Computed effects of mutations in a minibinder against thiol peroxidase

The target is a thiol peroxidase from Gammaproteobacteria.

Target sequence: MSVVTFLGSPVSIAGSLPTAGQIAPGFTLCTVDLSDITLADFKGKKVVLNIFPSIDTPVCATSVRTFNEVAASKENTVVLCISADLPFATKRFCSAENIHNVQTASLFRAPDFAENYGVAISDGPLAGLASRAVIVINEDGIVIHSELVNEITEEPSYETALSIL

Starting binder sequence: MSEEDRELERQIREEAAKFRRILENILEFLRERSGNPAAREWIRWAEEDMRELDEGVREMIAELRS

The predicted pose of the binder on its target:
């Protein structure tokens, strides 16, 4: 269990964030086409998990645009932007913002993901959403970077995550 | 419409109802803090998502039925 803040108010996070050197937990998430993707689908590639409460919030939108720009220049890398949004919301956002270099995935039918990755908001008004985190998984399924952002309204450390791609 | 499609429709409606309750809780929390500019930005987001939620659900269900 971890504690972060939302506008300075404490927020409890269930689970444990994976740390560098650990085997990344598996997952099955829902794409905008209502199909499933798994971590195993990306074996042989680096995978960036860009996790946030909801895509339409100001900081979340900025993180998606930032990773979208960088993903265009990185070989053998997949960026998954992950939230509890229903697929319609992420589909609409990506269309409106011309987001083509990252993939969005929804937790809406993946009840275990947020706790397995230590991002499950367990109390307060955001309970049920995922907190803000960035996790990088190497080609062999091993975590090589992770960050749980201390204040949910703040941006992650983009440079740190991107430097290892 | 297949039975699998009907089950997915029920799941979408159930998860949308949960998301609506989360948005309502977020708005209540933020409105008590509306003197904070960051809270006002998040209020605008939550209000827009609330207005669009029903239409988004209808769009997803229409795609299942097509």
């Amino acid at each position: 269990m971890s504690v972060v803040t939302f506008l300075g108010s404490p927020v409890s996070i269930a689970g444990s964030l994976p740390t560098a050197g650990q085997i990344a937990p598996g997952f099955t998430l829902c794409t905008v086409d209502l199909s499933d993707i798994t971590l195993a689908d990306f074996k042989g590639k680096k995978v960036v998990l860009n996790i946030f409460p909801s895509i339409d919030t100001p900081v979340c939108a900025t993180s998606v645009r930032t990773f979208n720009e960088v993903a265009a220049s990185k070989e053998n890398t997949v960026v998954l932007c992950i939230s509890a949004d229903l697929p319609f919301a992420t589909k609409r956002f990506c269309s409106a913002e011309n987001i083509h270099n990252v993939q969005t995935a929804s937790l809406f039918r993946a009840p275990d993901f947020a706790e397995n990755y230590g991002v499950a908001i367990s109390d307060g008004p955001l309970a049920g959403l995922a907190s803000r985190a960035v996790i990088v998984i190497n080609e062999d399924g091993i975590v090589i970077h992770s960050e749980l952002v201390n204040e949910i309204t703040e941006e992650p450390s983009y440079e740190t995550a991107l430097s290892i791609l | 419409m297949s039975e699998e499609d009907r089950e997915l429709e029920r799941q979408i409606r159930e998860e949308a109802a949960k998301f609506r309750r989360i948005l309502e809780n977020i708005l209540e929390f933020l409105r008590e803090r509306s003197g904070n500019p960051a809270a006002r930005e998040w209020i605008r987001w939550a209000e827009e998502d609330m207005r669009e939620l029903d239409e988004g659900v209808r769009e997803m269900i229409a795609e299942l039925r097509s």

Every structure and outcome below reflects a computer model's assessment of the interface, and none comes from an experiment.

The first design carries Glu15Leu, in helix 1 of the binder, and underperforms the starting sequence in silico. Leucine rests against target Phe108 as the glutamate does, but binder Leu8 loses contact with target Leu34, and binder Ile12 with target Phe108. A greasier side chain beside the aromatic ring thus brings no new partner. The starting sequence remains the reference, the best design so far.

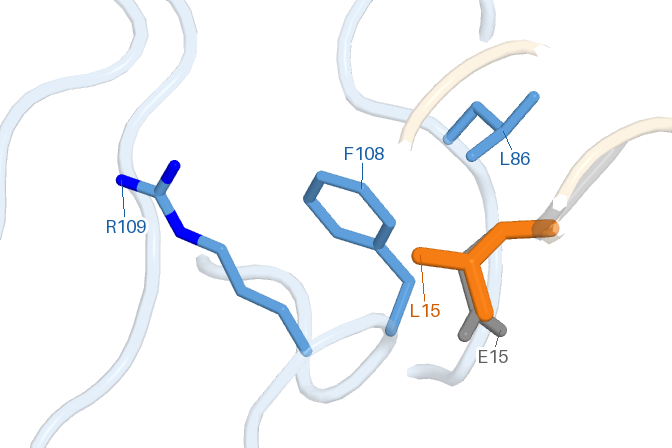
Glu15Leu near target Leu86, Phe108 and Arg109, with the old side chain in gray, the new one in orange and target residues in blue. The close-ups each come from a single predicted structure, whose polar contacts are dashed; a bond that most other predictions lack is treated as absent in the text.

Glu41Gln and Leu64Gly, both in helix 2, together leave the score about level. Gln41 keeps the contact with target Pro58, while Gly64, lacking a side chain, only grazes target Leu34. Binder Leu8 also leaves that leucine, but binder Phe19 and Met60 reach target Asp85 and Leu86, respectively. These shifts may offset one another, and the reference is unchanged.

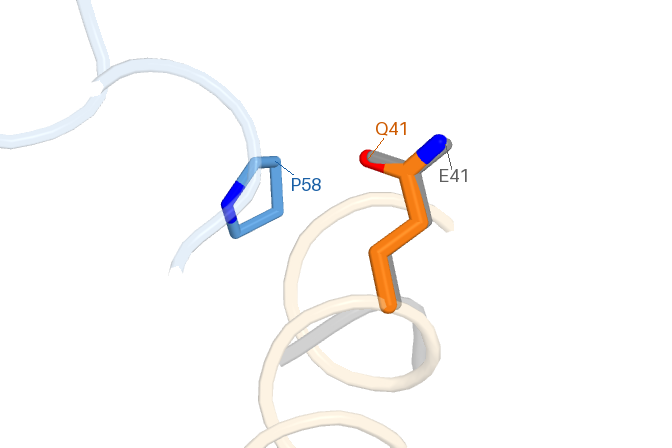
Glu41Gln beside target Pro58.

With Asn25Ile in helix 1 and Trp42Asn in helix 2, the design is far less likely to bind, by the model. No reliable placement on the target emerges. In the reference, Asn25 only brushes target Pro125, whereas Trp42 lies against target Phe6, Thr57 and Thr153. Trading that broad ring for a small polar amide is the likelier cause, although the two mutations are not separated.

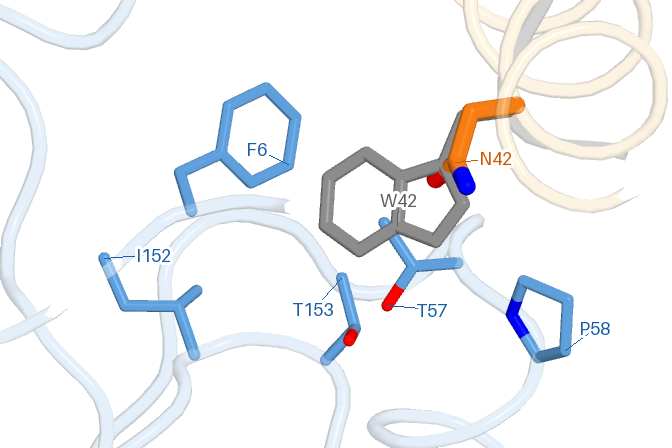
Trp42Asn with target Phe6, Thr57, Pro58, Ile152 and Thr153.

The helix 1 pair Ile12Arg and Ile22Ala is predicted to be very harmful. The model again cannot settle on a bound arrangement. Ile12 normally meets target Phe108, and Ile22 covers target Gly128 and Leu129. One mutation puts a charge into a hydrophobic contact and the other removes much of a side chain, so either could be responsible.

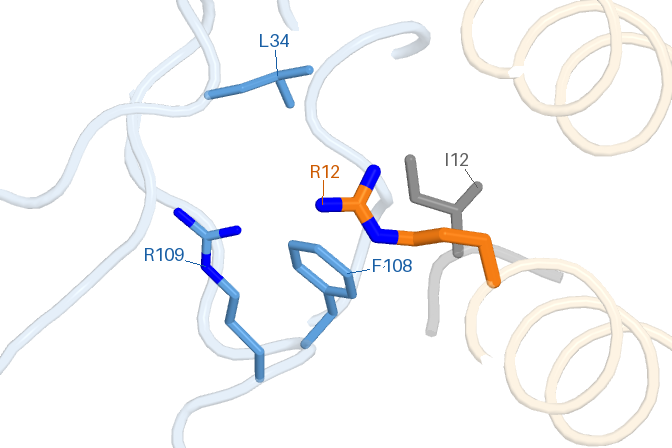
Ile12Arg with target Leu34, Phe108 and Arg109.

Combining Glu15Leu with Leu53Phe, in helix 2, gives a design inferior by the score. Leu15 still touches target Phe108 and Phe53 still touches target Phe88, but binder Ile12 again parts from Phe108. Binder Asp49 moves away from the like charge of target Asp85, without rescuing the design. Because Glu15Leu underperforms alone, the result says little about Phe53.

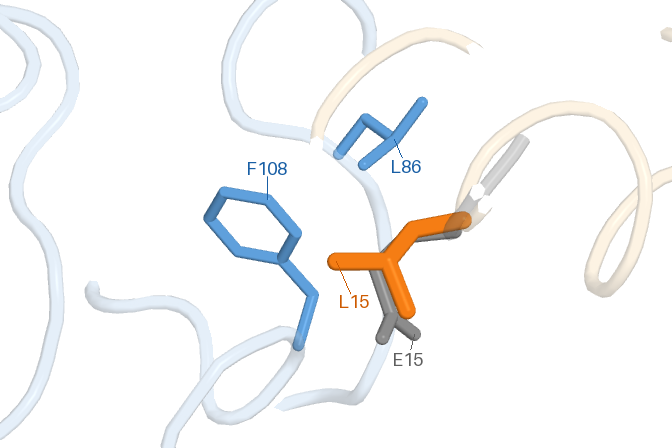
Glu15Leu beside target Leu86 and Phe108.

Ile26Phe, in helix 1, underperforms the reference in silico. The isoleucine sits against target Pro125 and Leu126. The phenylalanine keeps Leu126 but exchanges Pro125 for target Phe6, and binder Leu8 comes away from target Leu34. The larger ring may fit this hydrophobic patch less well and shift the helix.

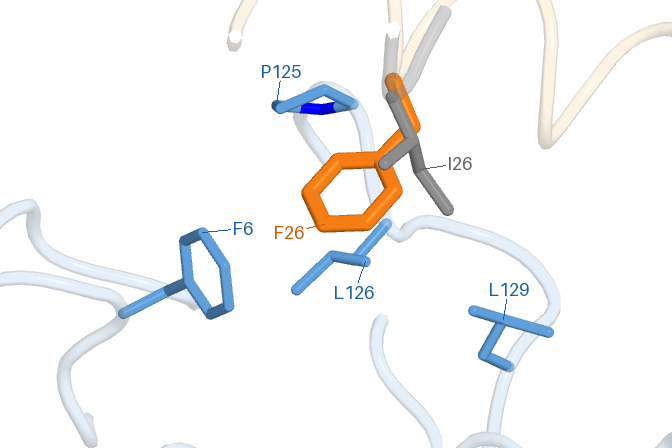
Ile26Phe among target Phe6, Pro125, Leu126 and Leu129.

Trp45Tyr, in helix 2, is predicted to be harmless, though no improvement. Tryptophan lies along target Ser54, Asp56 and Thr57, and tyrosine covers the latter two plus target Pro58. Binder Trp42 also reaches Pro58, and binder Asp49 meets Asp56. This fairly polar loop appears to accept either aromatic ring with a polar group. The reference keeps its tryptophan.

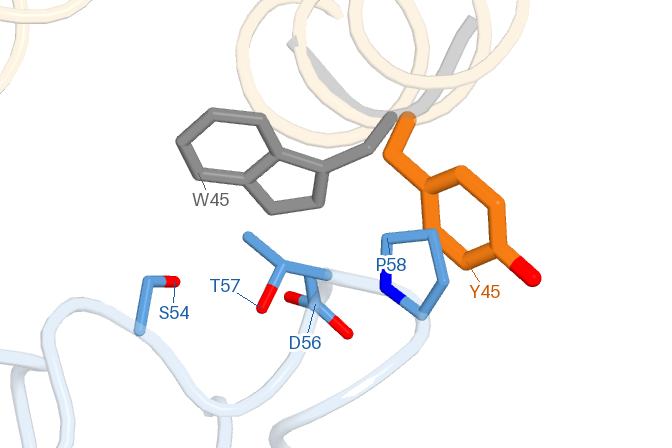
Trp45Tyr along target Ser54, Asp56, Thr57 and Pro58.

The design with Glu15Gln outperforms the reference in silico. Glutamine retains the contact with target Phe108, adds one with target Leu86 and forms a hydrogen bond to the backbone of target Ala84. Binder Ile12 also reaches Leu86, although the salt bridge from binder Glu59 to target Arg92 is lost. The amide can donate a hydrogen bond, unlike charged glutamate or leucine, and brings no charge to these nonpolar residues, which plausibly explains the gain. This design becomes the reference.

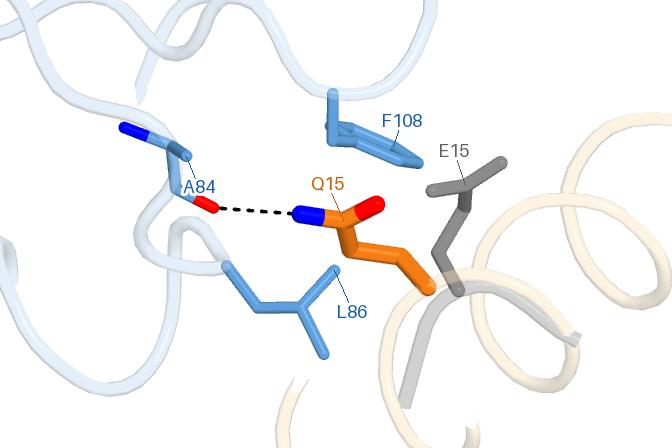
Glu15Gln with target Ala84, Leu86 and Phe108.

Phe29Tyr in helix 1, together with Leu64Val, is superior by the score. Tyr29 preserves the ring's contacts with target Phe6 and Pro125 and now hydrogen-bonds to target Ser9, while the shorter Val64 scarcely reaches target Leu34. Binder Trp42 gains target Leu126, and binder Met60 gains target Leu86. The new hydroxyl is an attractive explanation, but neither mutation is tested alone. Both join Gln15 in the reference.

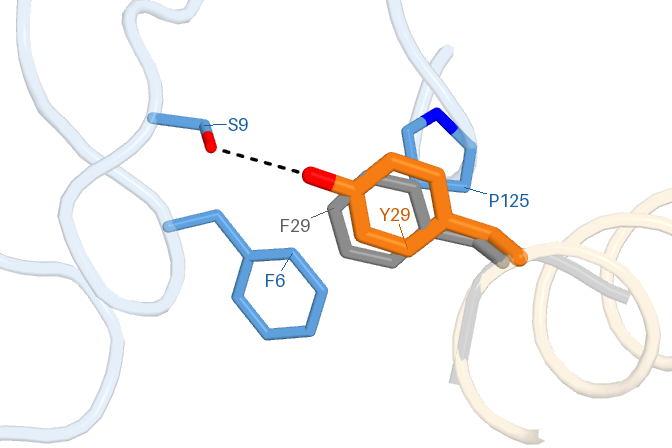
Phe29Tyr with target Phe6, Ser9 and Pro125.

Ala39Gln, in helix 2, makes the design less likely to bind, by the model. Both side chains make only marginal contact with target Leu7, so the local contacts do not explain the result. The losses lie in helix 1, where binder Gln11 gives up a hydrogen bond to target Arg109, Gln15 gives up its bond to target Ala84, and Ile12 leaves target Leu86.

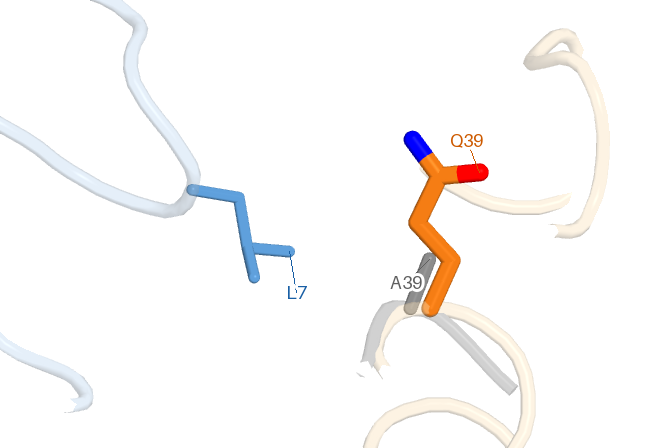
Ala39Gln near target Leu7.

Gln15Glu with Ile26Leu is predicted to be harmful. The restored glutamate touches only target Phe108, forfeiting target Leu86 and the Ala84 hydrogen bond, and binder Gln11 and Ile12 lose their links to target Arg109 and Leu86. Leu26 keeps target Pro125 and Leu126 and adds Phe6. Undoing a helpful mutation could account for the decline, leaving the effect of Leu26 uncertain.

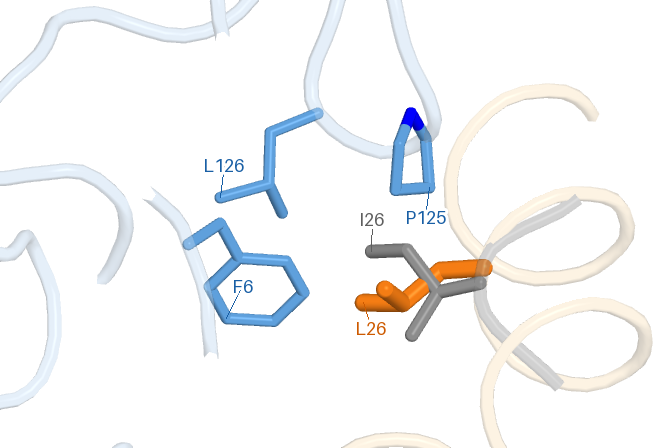
Ile26Leu with target Phe6, Pro125 and Leu126.

A design bearing Gln15Tyr and Glu41Tyr underperforms in silico. Tyr15 keeps the backbone hydrogen bond to target Ala84 and the contacts with target Leu86 and Phe108, while Tyr41 sits more firmly on target Pro58 than the glutamate does. Binder Phe19 gains Ala84, and binder Glu55 pairs with target Arg92. However, binder Gln11 leaves target Arg109 and binder Ile12 leaves Leu86. A bulky ring at position 15 may displace its neighbors, and the hydrogen bond alone does not ensure a good outcome.

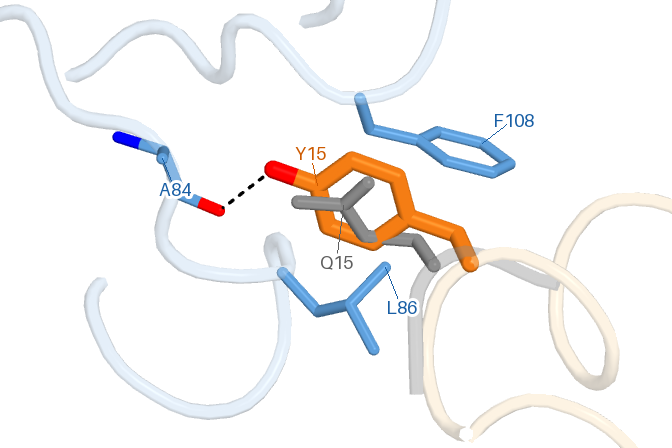
Gln15Tyr with target Ala84, Leu86 and Phe108.

Leu30Arg, in helix 1, plus Val64Ala is far inferior by the score. Leu30 rests on target Phe6, whereas arginine finds no stable partner. Binder Tyr29 loses its hydrogen bond to target Ser9, and binder Leu8 and Gln11 lose interactions with target Arg109. Position 64 hardly engages target Leu34 before or after, and tolerates glycine in an earlier design, so suspicion falls on the charge replacing a hydrophobic contact at position 30.

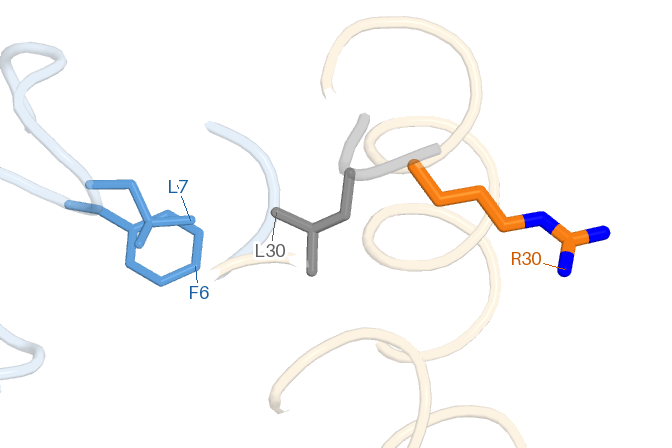
Leu30Arg near target Phe6 and Leu7.

Pairing Trp45Tyr with Asp49His, also in helix 2, makes essentially no difference in silico. Tyr45 covers the same target loop as tryptophan and hydrogen-bonds to target Ser54. His49 removes an acid close to target Asp56 and Asp85 and hydrogen-bonds to Asp56. Binder Phe19 gains target Ala84 and Asp85, but binder Glu52 now approaches the negative charge of Asp56, perhaps cancelling the relief. Neither mutation is carried forward.

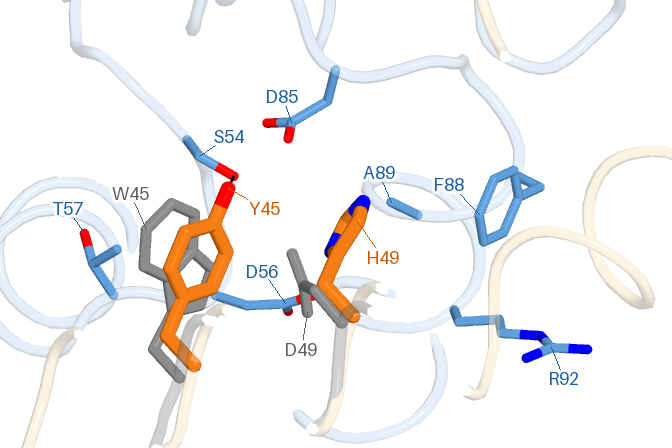
Trp45Tyr and Asp49His with target Ser54, Asp56, Thr57, Asp85, Phe88, Ala89 and Arg92.

The model rates Leu30Val with Glu52Asp, in helix 2, as less likely to bind. Val30 still touches target Phe6, but Asp52 loses the salt bridge that glutamate makes with target Arg92, presumably because it is a carbon shorter. Binder Asn25 gains target Pro125, while binder Gln11 loses its bond to target Arg109 and binder Ile12 leaves target Leu86. The missing salt bridge is a plausible cause, though the smaller valine may contribute.

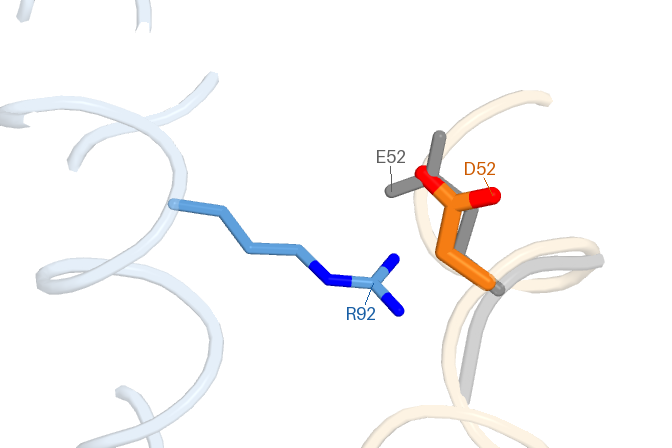
Glu52Asp near target Arg92.

Trp45Phe and Met60Leu, both in helix 2, underperform by a wide margin in silico. Phe45 exchanges target Ser54 for Pro58, much as tyrosine does alone, but has no polar group to offer the loop. Met60 spans target Leu86, Pro87 and Phe88, whereas the branched leucine keeps only Leu86 and turns toward target Leu34. Binder Trp42 also loses target Leu126, and the Gln11 and Ile12 links break again. Methionine's flexible reach may matter, but the loss cannot be assigned to one mutation.

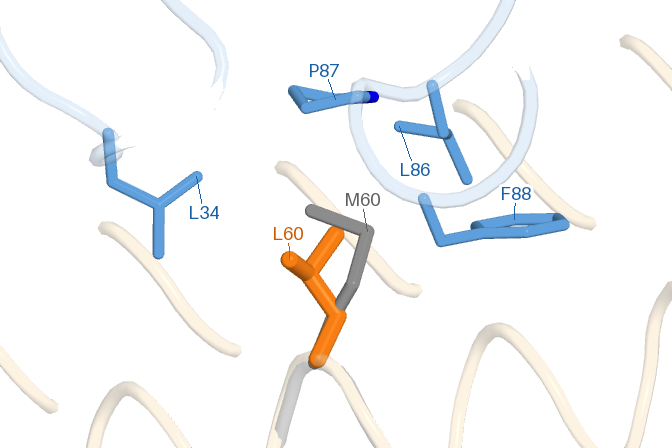
Met60Leu with target Leu34, Leu86, Pro87 and Phe88.

Asn25Ile with Leu30Trp is predicted to be strongly harmful. Ile25 gains a fuller contact with target Pro125, but Trp30 lies on target Leu7 instead of Phe6, and binder Tyr29 also meets Leu7. Binder Ile22 loses target Gly128, Ile26 loses Pro125, and Gln11 loses its bond to target Arg109. The large ring may push helix 1 out of position, although Ile25, present in another much poorer design, cannot be cleared.

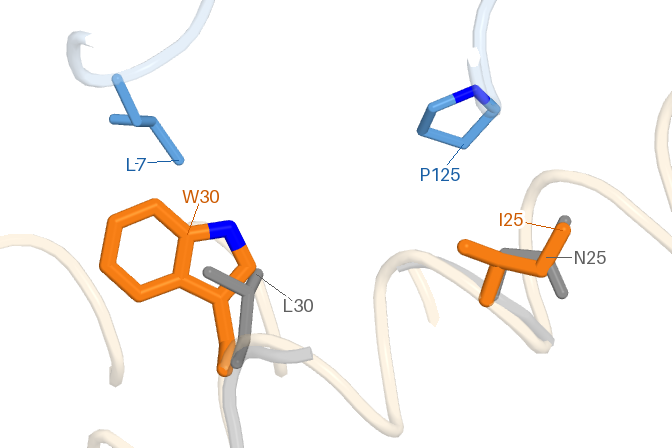
Leu30Trp and Asn25Ile with target Leu7 and Pro125, the old binder overlaid on the new pose.

Gln11Asp in helix 1, with Glu63Gln in helix 2, outperforms the reference in silico. Asp11 stays against target Phe108 and Arg109 and turns the hydrogen bond to the arginine into a salt bridge. Gln63 keeps the contact with target Leu34 and adds a hydrogen bond to the backbone of target Val32. Binder Ile12 leaves target Leu86, so that contact appears dispensable. Either new polar interaction may contribute, and both mutations are carried forward.

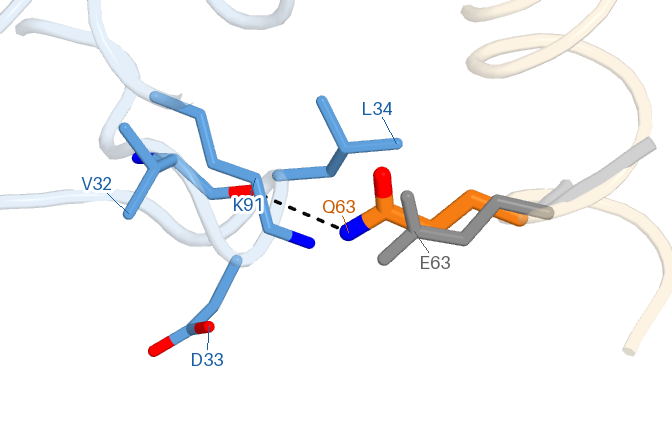
Glu63Gln with target Val32, Asp33, Leu34 and Lys91.

This design is the best overall, with a confidently modelled interface, and is far superior to the start by the score. It carries Gln11Asp, Glu15Gln, Phe29Tyr, Glu63Gln and Leu64Val.

Final binder sequence: MSEEDRELERDIREQAAKFRRILENILEYLRERSGNPAAREWIRWAEEDMRELDEGVREMIAQVRS

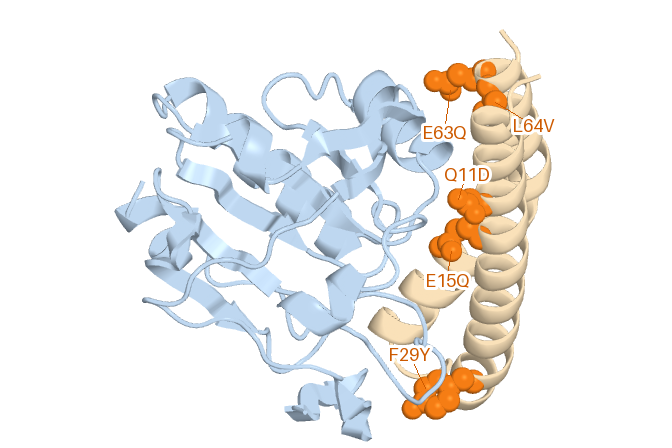
The whole final complex, with the target in pale blue, the binder in pale orange and the side chains that differ from the start as orange spheres.

For this target, the predictions favor keeping a hydrophobic framework. In binder helix 1, that means Ile12 on target Phe108, Phe19 and Ile22 on target Leu129, Ile26 on target Pro125 and Leu126, and Leu30 on target Phe6. In helix 2, it means Trp42 between target Phe6, Thr57 and Thr153, with Leu53 and Met60 at target Phe88. Binder position 45 accepts tryptophan or tyrosine, and position 64 appears not to need a large side chain.

Around this framework, the predictions favor polar groups with specific partners. The clearest case is binder Gln15 at the backbone of target Ala84. Support for binder Tyr29 at target Ser9, Asp11 at Arg109, Gln63 at the Val32 backbone and the full-length Glu52 at Arg92 comes only from paired mutations. The model disfavors leucine or glutamate at binder position 15, phenylalanine at 26 and glutamine at 39. With less certainty, it also argues against arginine at 12 or 30, bulky rings at 15 or 30, smaller side chains at 22 or 42, and leucine at 60.